Biochemist: The target is cytokinin riboside 5'-monophosphate phosphoribohydrolase from Legionella, and the binder is a 64-residue minibinder.

Target sequence: MSETTYICVFLGAKEGKSPVYRSNARLLGLELAKQNCTLVYGGARNGLMGVLADAVLDAGGKAIGVMPTSLASELHHDQLTKLHVVESMQDRKALMSELADAFVFFPGGLGTFEELFEVWSAKKIGIHDKPLGFLNINGYYNHLFHFLRTCSEEHFITENQLQQVSIMDNPAELIKHTKEQIQQGVCEAIT

Starting binder, our first baseline: SDEEKARILAGATTEQLRAFAKRNGYPYLQFLIDRLDDSGGSVSALDDEEFDNVRRAIRRLRRQ

Folding the sequences together gives this model.
């Protein structure tokens, strides 16, 4: 039985200004299925979330959604491989993180930033050792990284902490890299 | 297959899996272990995603 890799993708609810976000969400979904990954995401059928999930499912992959009770009634569609209905937004984030082998940060808004910094901070303090990757479509995250570099220069963040994330602009390359990081962690644990 | 899954599940006791879930803060895994116990260890108690969760826990345990 071939093992699938569970990739949690955090992404915006809105599509963004440029069509490049929609086209890359579609490409990411294709690559997840193609590289034998199972999508874990927020469970919504609209916006970039819907584009991503539809791309995974259309390519024969698996998509797992996690939604709070308050939002789940809007998602009666049974196209997802599985839908977890949880009581709160905190439970949603916790379950998504528990299910994931790795995290990918697609362009998004404040909710996406809240989620990415939560899993990054957890890795910083040693709660988990799962790979973290930014998908820097259209240079979306460039100003964030420039500011994080300032944080490092001012000694609020260490260089080692900054190096805990990968940054790439190509979905296929990021997923391949992420899977390699998971395999390397497995090998290092065996010695 | 159900036989292969059963062999994989035999790689750890439920006590080991519960300790792992508690140590890592994995309440969903705790729920899955409880269901597995209630079924007498039956592989059919878990769907594919649920089995994958337990299998990954077993792998991490065997590396400790």
């Amino acid at each position: 039985m071939s093992e699938t890799t569970y990739i949690c993708v955090f992404l915006g609810a809105k599509e963004g200004k440029s069509p490049v976000y929609r086209s890359n969400a579609r490409l990411l979904g294709l690559e997840l299925a193609k590289q034998n990954c199972t999508l874990v995401y927020g469970g919504a059928r609209n916006g970039l979330m819907g584009v991503l999930a539809d791309a995974v499912l259309d390519a024969g992959g698996k998509a797992i959604g996690v939604m709070p009770t308050s939002l789940a009634s809007e998602l009666h569609h049974d196209q997802l491989t599985k839908l977890h209905v949880v009581e709160s937004m905190q439970d949603r984030k916790a379950l998504m993180s528990e299910l994931a082998d790795a995290f990918v940060f697609f362009p998004g808004g404040l909710g996406t930033f809240e989620e990415l910094f939560e899993v990054w901070s957890a890795k910083k303090i040693g709660i988990h050792d799962k790979p973290l990757g930014f998908l820097n479509i259209n240079g979306y995250y460039n100003h964030l990284f420039h500011f994080l570099r300032t944080c490092s220069e001012e000694h609020f963040i260490t260089e080692n902490q900054l190096q805990q994330v990968s940054i790439m602009d190509n979905p296929a390359e990021l997923i391949k890299h992420t899977k390699e990081q998971i395999q390397q962690g497995v090998c290092e644990a065996i010695t | 297959s159900d036989e292969e899954k059963a062999r994989i599940l035999a790689g750890a006791t439920t006590e080991q899996l519960r300790a792992f879930a508690k140590r890592n803060g994995y309440p969903y895994l705790q729920f899955l272990i409880d269901r597995l116990d209630d079924s007498g260890g039956s592989v059919s108690a878990l769907d594919d995603e649920e089995f994958d969760n337990v299998r990954r826990a077993i792998r991490r345990l065997r590396r400790q």

All structures here are computed, and every change in binding we discuss is a model's prediction, not something seen in an experiment. Round 1 is R56E, on helix 4 of the binder. How does it fare?

Structural biologist: The modelled interaction gets much weaker, so Arg56 stays. In the baseline, the side chain of binder Arg56 hydrogen-bonds to the backbone of the target's Leu99, and it also packs against target Asp101 and forms a salt bridge with it. With glutamate there, the model finds no docked arrangement it trusts. The likely reason is charge: the substitution sets an acid facing the acidic Asp101, so attraction becomes repulsion.

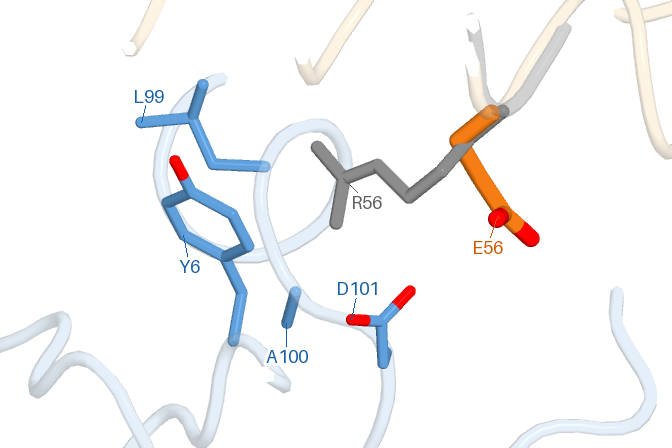
Close-up of R56E laid onto the earlier design's pose, with the old side chain in gray, the new one in orange and the target's Tyr6, Leu99, Ala100 and Asp101 in blue. Here and below, any dashes link polar atoms that lie close in one sampled model; the text follows the consensus of the predictions, so the two can differ.

Biochemist: Round 2 moves to the loop before helix 3, with Y26D. What does the model make of it?

Structural biologist: It is strongly disfavored by the calculation, and Tyr26 is kept. Binder Tyr26 lays its ring against the target's Glu98. The aspartate variant gives no pose the model is sure of. A small acid loses the ring's contact surface and brings a negative charge near a negative residue, which probably accounts for the drop.

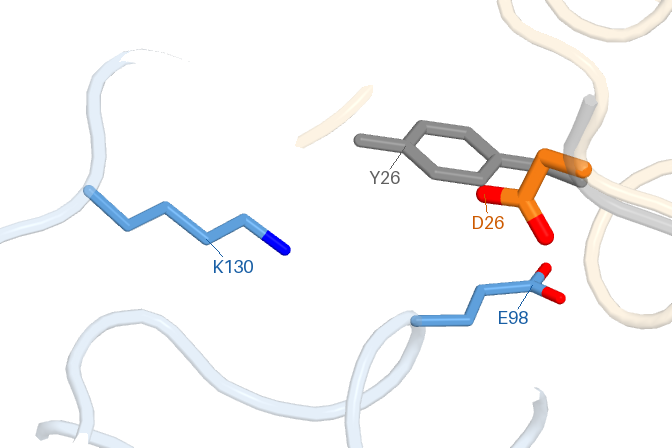
Close-up of Y26D laid onto the earlier design's pose, with the target's Glu98 and Lys130.

Biochemist: Round 3 is D48A, near the start of helix 4. Does removing that acid matter?

Structural biologist: Computed binding is essentially unchanged, so the baseline stays as it was. Binder Asp48 forms a salt bridge with the target's Lys62; Ala48 has no charge to offer and only grazes target Tyr6. Losing an ion pair at no visible cost suggests that this one adds little to the predicted binding.

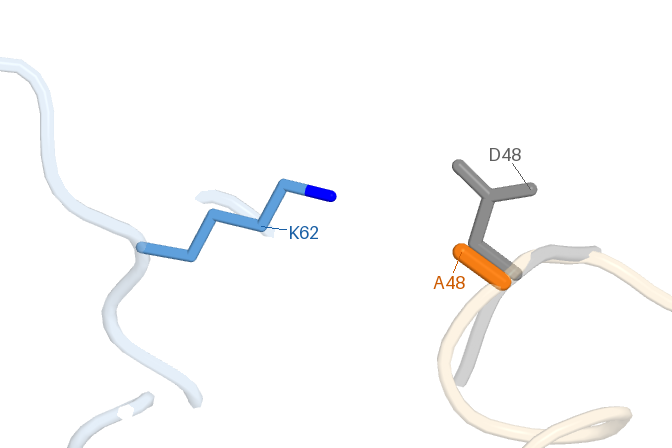
Close-up of D48A, with the target's Lys62.

Biochemist: Round 4 is next door, in the loop leading into helix 4: D47Y. Same story?

Structural biologist: No, this one is expected to hurt, plainly though not drastically, and Asp47 remains. Binder Asp47 forms a salt bridge with the target's Lys82. Tyrosine carries no negative charge to pair with that lysine, and the model loses confidence in how the two proteins dock. The lost charge pairing is a reasonable explanation.

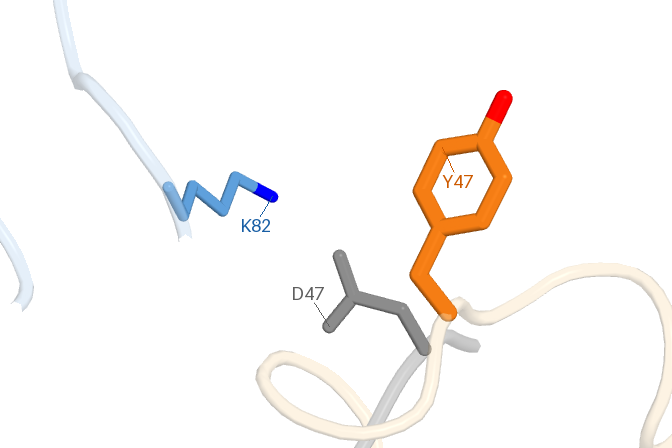
Close-up of D47Y, with the target's Lys82.

Biochemist: Round 5 swaps one aromatic for another on helix 3: Y28W. Is the larger ring accepted?

Structural biologist: By the model, the tryptophan version is less likely to bind, so Tyr28 stays. In the baseline, binder Tyr28 packs on the target's His84, Leu95 and Leu99, and its side chain hydrogen-bonds to target Lys82. Its backbone also hydrogen-bonds to target Glu98. None of this survives in a confident pose with Trp28. Perhaps the bulkier side chain doesn't fit where tyrosine does; being aromatic isn't enough by itself.

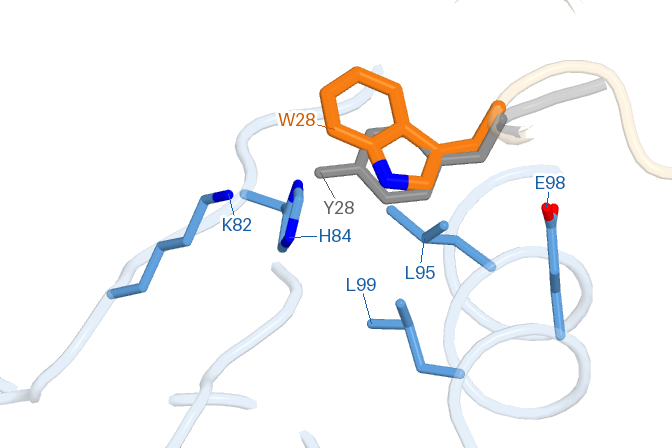
Close-up of Y28W, with the target's Lys82, His84, Leu95, Glu98 and Leu99.

Biochemist: In round 6 the substitution is E49R, on helix 4. What is the outcome?

Structural biologist: Predicted binding falls sharply, and Glu49 is retained. That binder residue packs on the target's Tyr6, Ile64, Lys82 and Leu99, pairs its charge with Lys82 and hydrogen-bonds to His84. Arginine leaves the model without a reliable pose. Putting a positive charge beside the positive Lys82 is the probable problem.

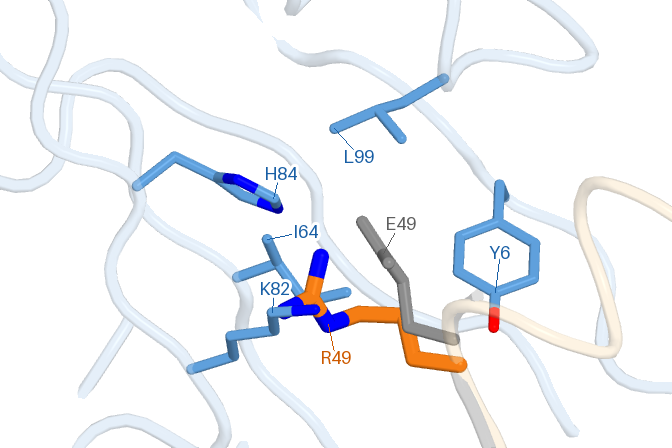
Close-up of E49R laid onto the earlier design's pose, with the target's Tyr6, Ile64, Lys82, His84 and Leu99.

Biochemist: Round 7 is R59S, further along helix 4. What does shortening that side chain do?

Structural biologist: Next to nothing, according to the calculation; the baseline is not replaced. Binder Arg59 forms a salt bridge with the target's Glu3, and Ser59 makes no lasting contact with the target. Binder Arg55 also pairs with Glu3 in the starting design, so the second arginine may be largely redundant.

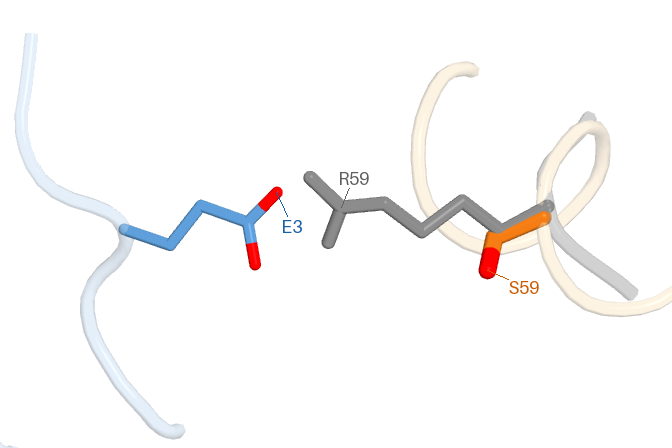
Close-up of R59S, with the target's Glu3.

Biochemist: Round 8 is P27K, at the beginning of helix 3. Where does that land?

Structural biologist: The modelled interaction gets stronger, and P27K is carried forward into a new baseline. The direct contacts hardly explain it: both Pro27 and Lys27 make only slight contact with the target's Glu98. Elsewhere, binder Asn53 gains a hydrogen bond to Glu98, while Arg56 no longer packs on target Asp101. A positive charge near the acidic Glu98 could plausibly help, even without a defined salt bridge.

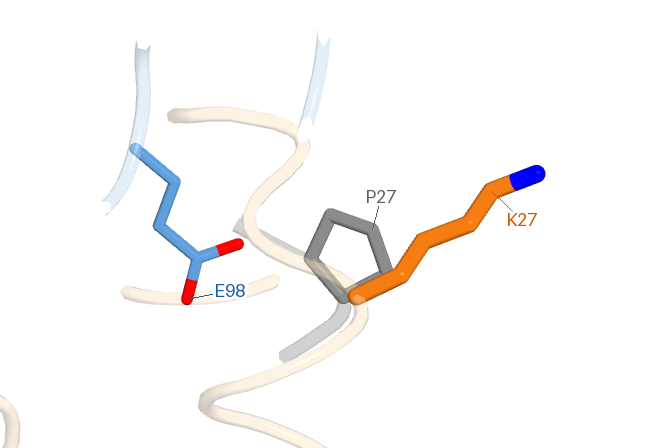
Close-up of P27K, with the target's Glu98.

Biochemist: With Lys27 in place, round 9 is R63K, towards the end of helix 4. Does keeping the charge but changing the side chain alter anything?

Structural biologist: The model sees no real difference, so Arg63 stays in the baseline. Arg63 packs on the target's Val186. Lys63 gives that up, and its side chain hydrogen-bonds to the backbone of target Gly185 instead. One modest contact seems to be traded for another, with the positive charge preserved.

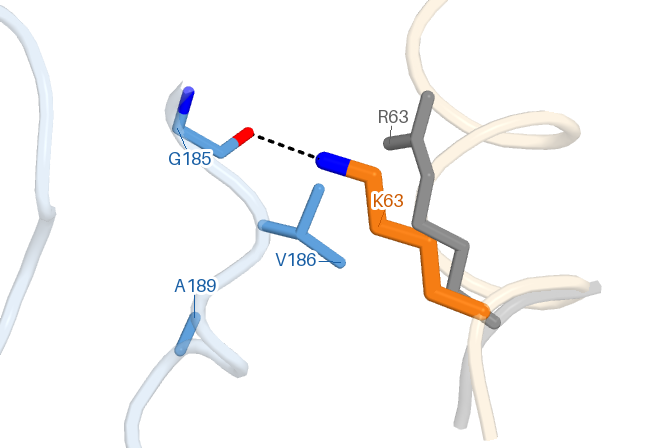
Close-up of R63K, with the target's Gly185, Val186 and Ala189.

Biochemist: Round 10 is N53H, in the middle of helix 4. How does histidine compare with asparagine?

Structural biologist: Computed binding goes up, and N53H joins P27K in the new baseline. Asn53 hydrogen-bonds to the target's Glu98. His53 keeps that bond and also packs on Glu98 and Leu99, so the likely benefit is a larger, aromatic side chain that is still polar. Other contacts shift too: binder Tyr26 gains a hydrogen bond to target Lys130, and Arg56 now packs on target Tyr6 and Asp101, while Glu49 stops packing on Leu99.

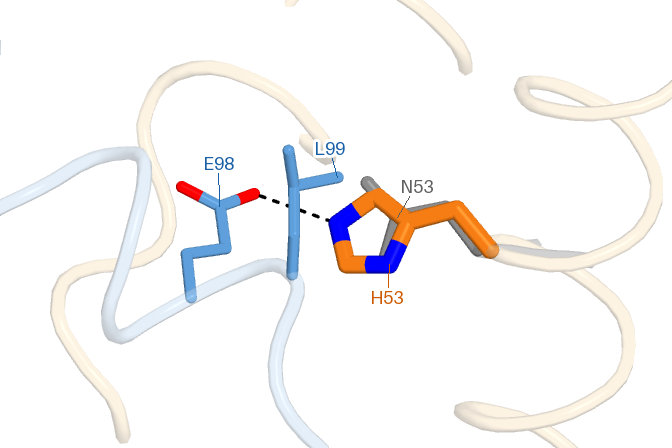
Close-up of N53H, with the target's Glu98 and Leu99.

Biochemist: Round 11 makes two changes together: D34K/V43L, one on helix 3 and one in the loop after it. What comes of the pair?

Structural biologist: Neither a gain nor a loss worth noting, by the model, so neither change is kept. Positions 34 and 43 make no steady contact with the target before or after. The one recorded shift is at a distance: binder Glu49 loses its hydrogen bond to target His84, without a noticeable penalty. Residues this far from the interface would be expected to have little direct influence.

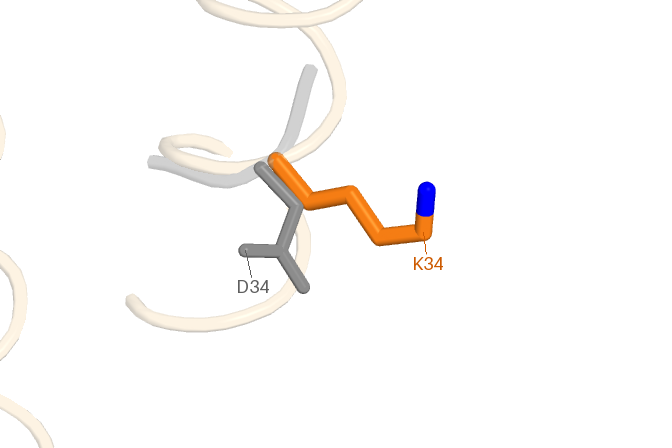
Close-up of D34K, where no target residue is close enough to be drawn.

Biochemist: Round 12 is another pair, E4L/E49L, on helices 1 and 4. Position 49 disliked arginine; what about leucine there, alongside the change at 4?

Structural biologist: The pair is favored by the calculation, and both substitutions enter the baseline. Position 4 doesn't touch the target with either residue. At 49, glutamate had packed on the target's Tyr6, Ile64 and Lys82, paired with Lys82 and hydrogen-bonded to His84; Leu49 keeps only the packing on Ile64 and Lys82. Tyr26 also loses its bond to Lys130, and Arg56 its packing on Asp101. So the design improves on paper while contacts disappear. A greasy leucine against Ile64 may suit this spot, but since the two changes came together, the credit can't be assigned to either.

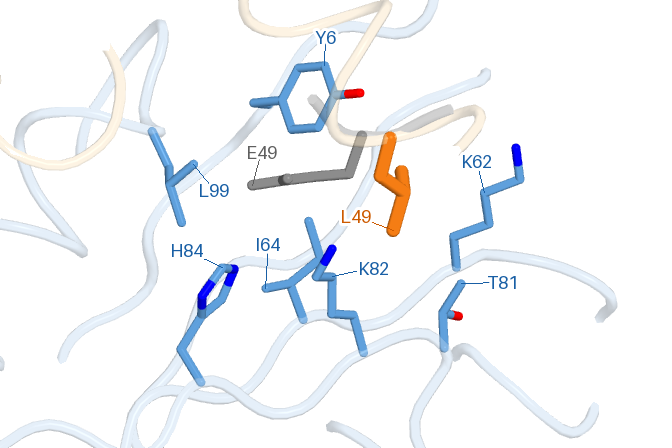
Close-up of E49L, with the target's Tyr6, Lys62, Ile64, Thr81, Lys82, His84 and Leu99.

Biochemist: Round 13 is N24L, on helix 2. Does an added hydrophobic side chain pay off here as well?

Structural biologist: It is predicted to be neutral, and Asn24 stays. Asn24 has no steady target contact, and Leu24 merely brushes the target's Ile127. Interestingly, the Tyr26 bond to Lys130 and the Arg56 packing on Asp101 both return, yet the prediction doesn't move. Those two contacts therefore look like poor guides to the outcome.

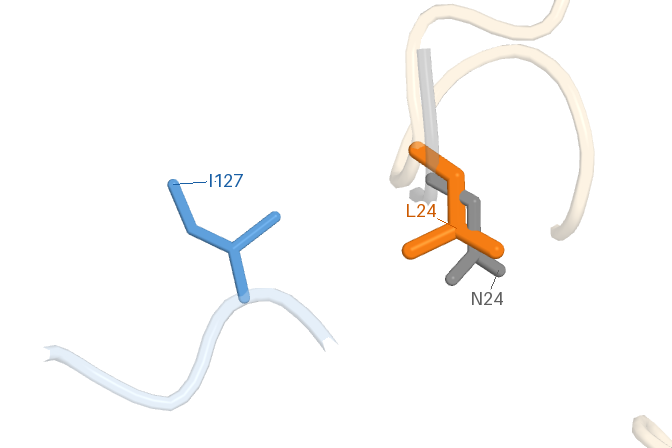
Close-up of N24L, with the target's Ile127.

Biochemist: Round 14 is L29H, on helix 3. Histidine did well at 53; how does it do at 29?

Structural biologist: Badly: the model rates this design far less likely to bind, and Leu29 is kept. The contacts don't explain why. The backbone of Leu29 hydrogen-bonds to the target's Glu98, and His29 retains that bond while its side chain adds another, plus packing on the same residue. More listed contacts, much weaker predicted binding. The cause may lie outside the contacts, but nothing here identifies it.

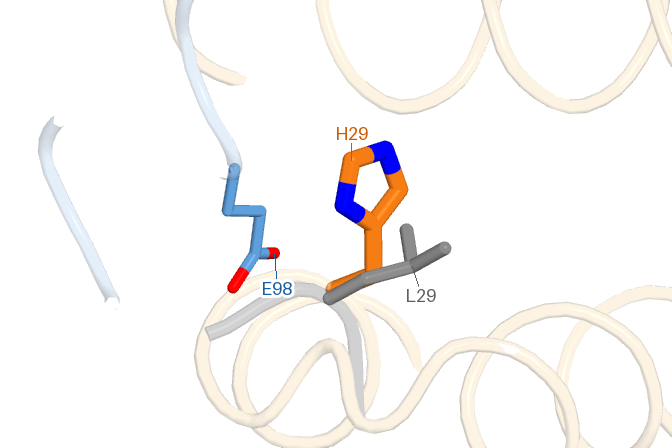
Close-up of L29H, with the target's Glu98.

Biochemist: Round 15 combines Y28E/R56Y, on helices 3 and 4. What happens when both positions change?

Structural biologist: The pair is expected to hurt badly, and the baseline stands. Before the change, Tyr28 packs on the target's His84, Leu95 and Leu99, with its backbone bonded to Glu98. Arg56 packs on Tyr6, bonds through its side chain to the backbone of Leu99 and pairs with Asp101. The model has no trustworthy pose for the double variant. Glutamate gives up an aromatic surface and tyrosine gives up a positive charge, so either could contribute; the pair can't tell us how much each costs.

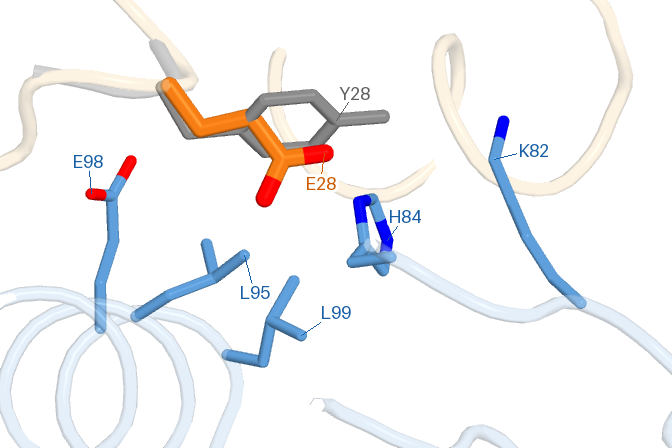
Close-up of Y28E laid onto the earlier design's pose, with the target's Lys82, His84, Leu95, Glu98 and Leu99.

Biochemist: Which design is the best overall, then?

Structural biologist: The baseline from round 12, carrying P27K, N53H and E4L/E49L. The model expects it to bind far better than the starting design, and its predicted interface is confident.

Final binder: SDELKARILAGATTEQLRAFAKRNGYKYLQFLIDRLDDSGGSVSALDDLEFDHVRRAIRRLRRQ

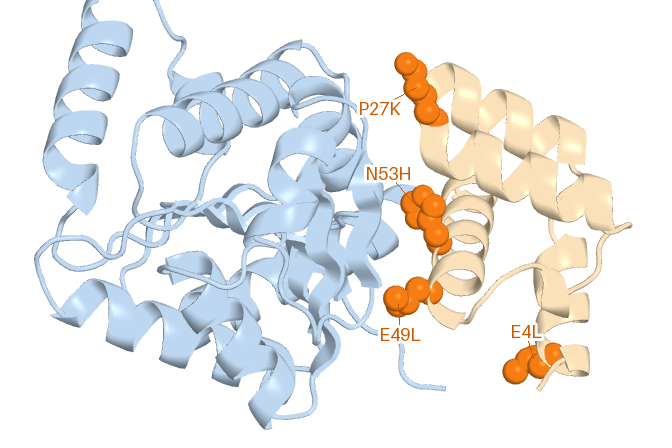
The whole final complex, with the target in pale blue, the binder in pale orange and the side chains that differ from the start as orange spheres.

Biochemist: So what does this target want from a binder?

Structural biologist: The predictions favor an interface carried by helix 3, helix 4 and the loops leading into them. Around the target's Glu98 and Leu99, they favor tyrosine at 26 and 28, lysine over proline at 27, and histidine over asparagine at 53. Leucine belongs at 29, where histidine fares far worse for reasons the contacts don't show. Arginine suits 56, close to the target's Asp101; glutamate there is strongly disfavored.

Near the target's Lys82, an acid at 47 is preferred to tyrosine. Position 49 should not be arginine, and leucine looks promising, though it was only tried together with E4L. Binder Glu50 also pairs with Lys82, Asp52 contacts Tyr6 and Arg55 pairs with Glu3, but none of these three was varied, so their importance is untested.

Positions 48, 59 and 63 tolerate the substitutions tried, even when a salt bridge is lost. The main things to avoid are acids near Glu98 or Asp101, positive charge at 49 beside Lys82, and counting contacts as if each one guaranteed better binding.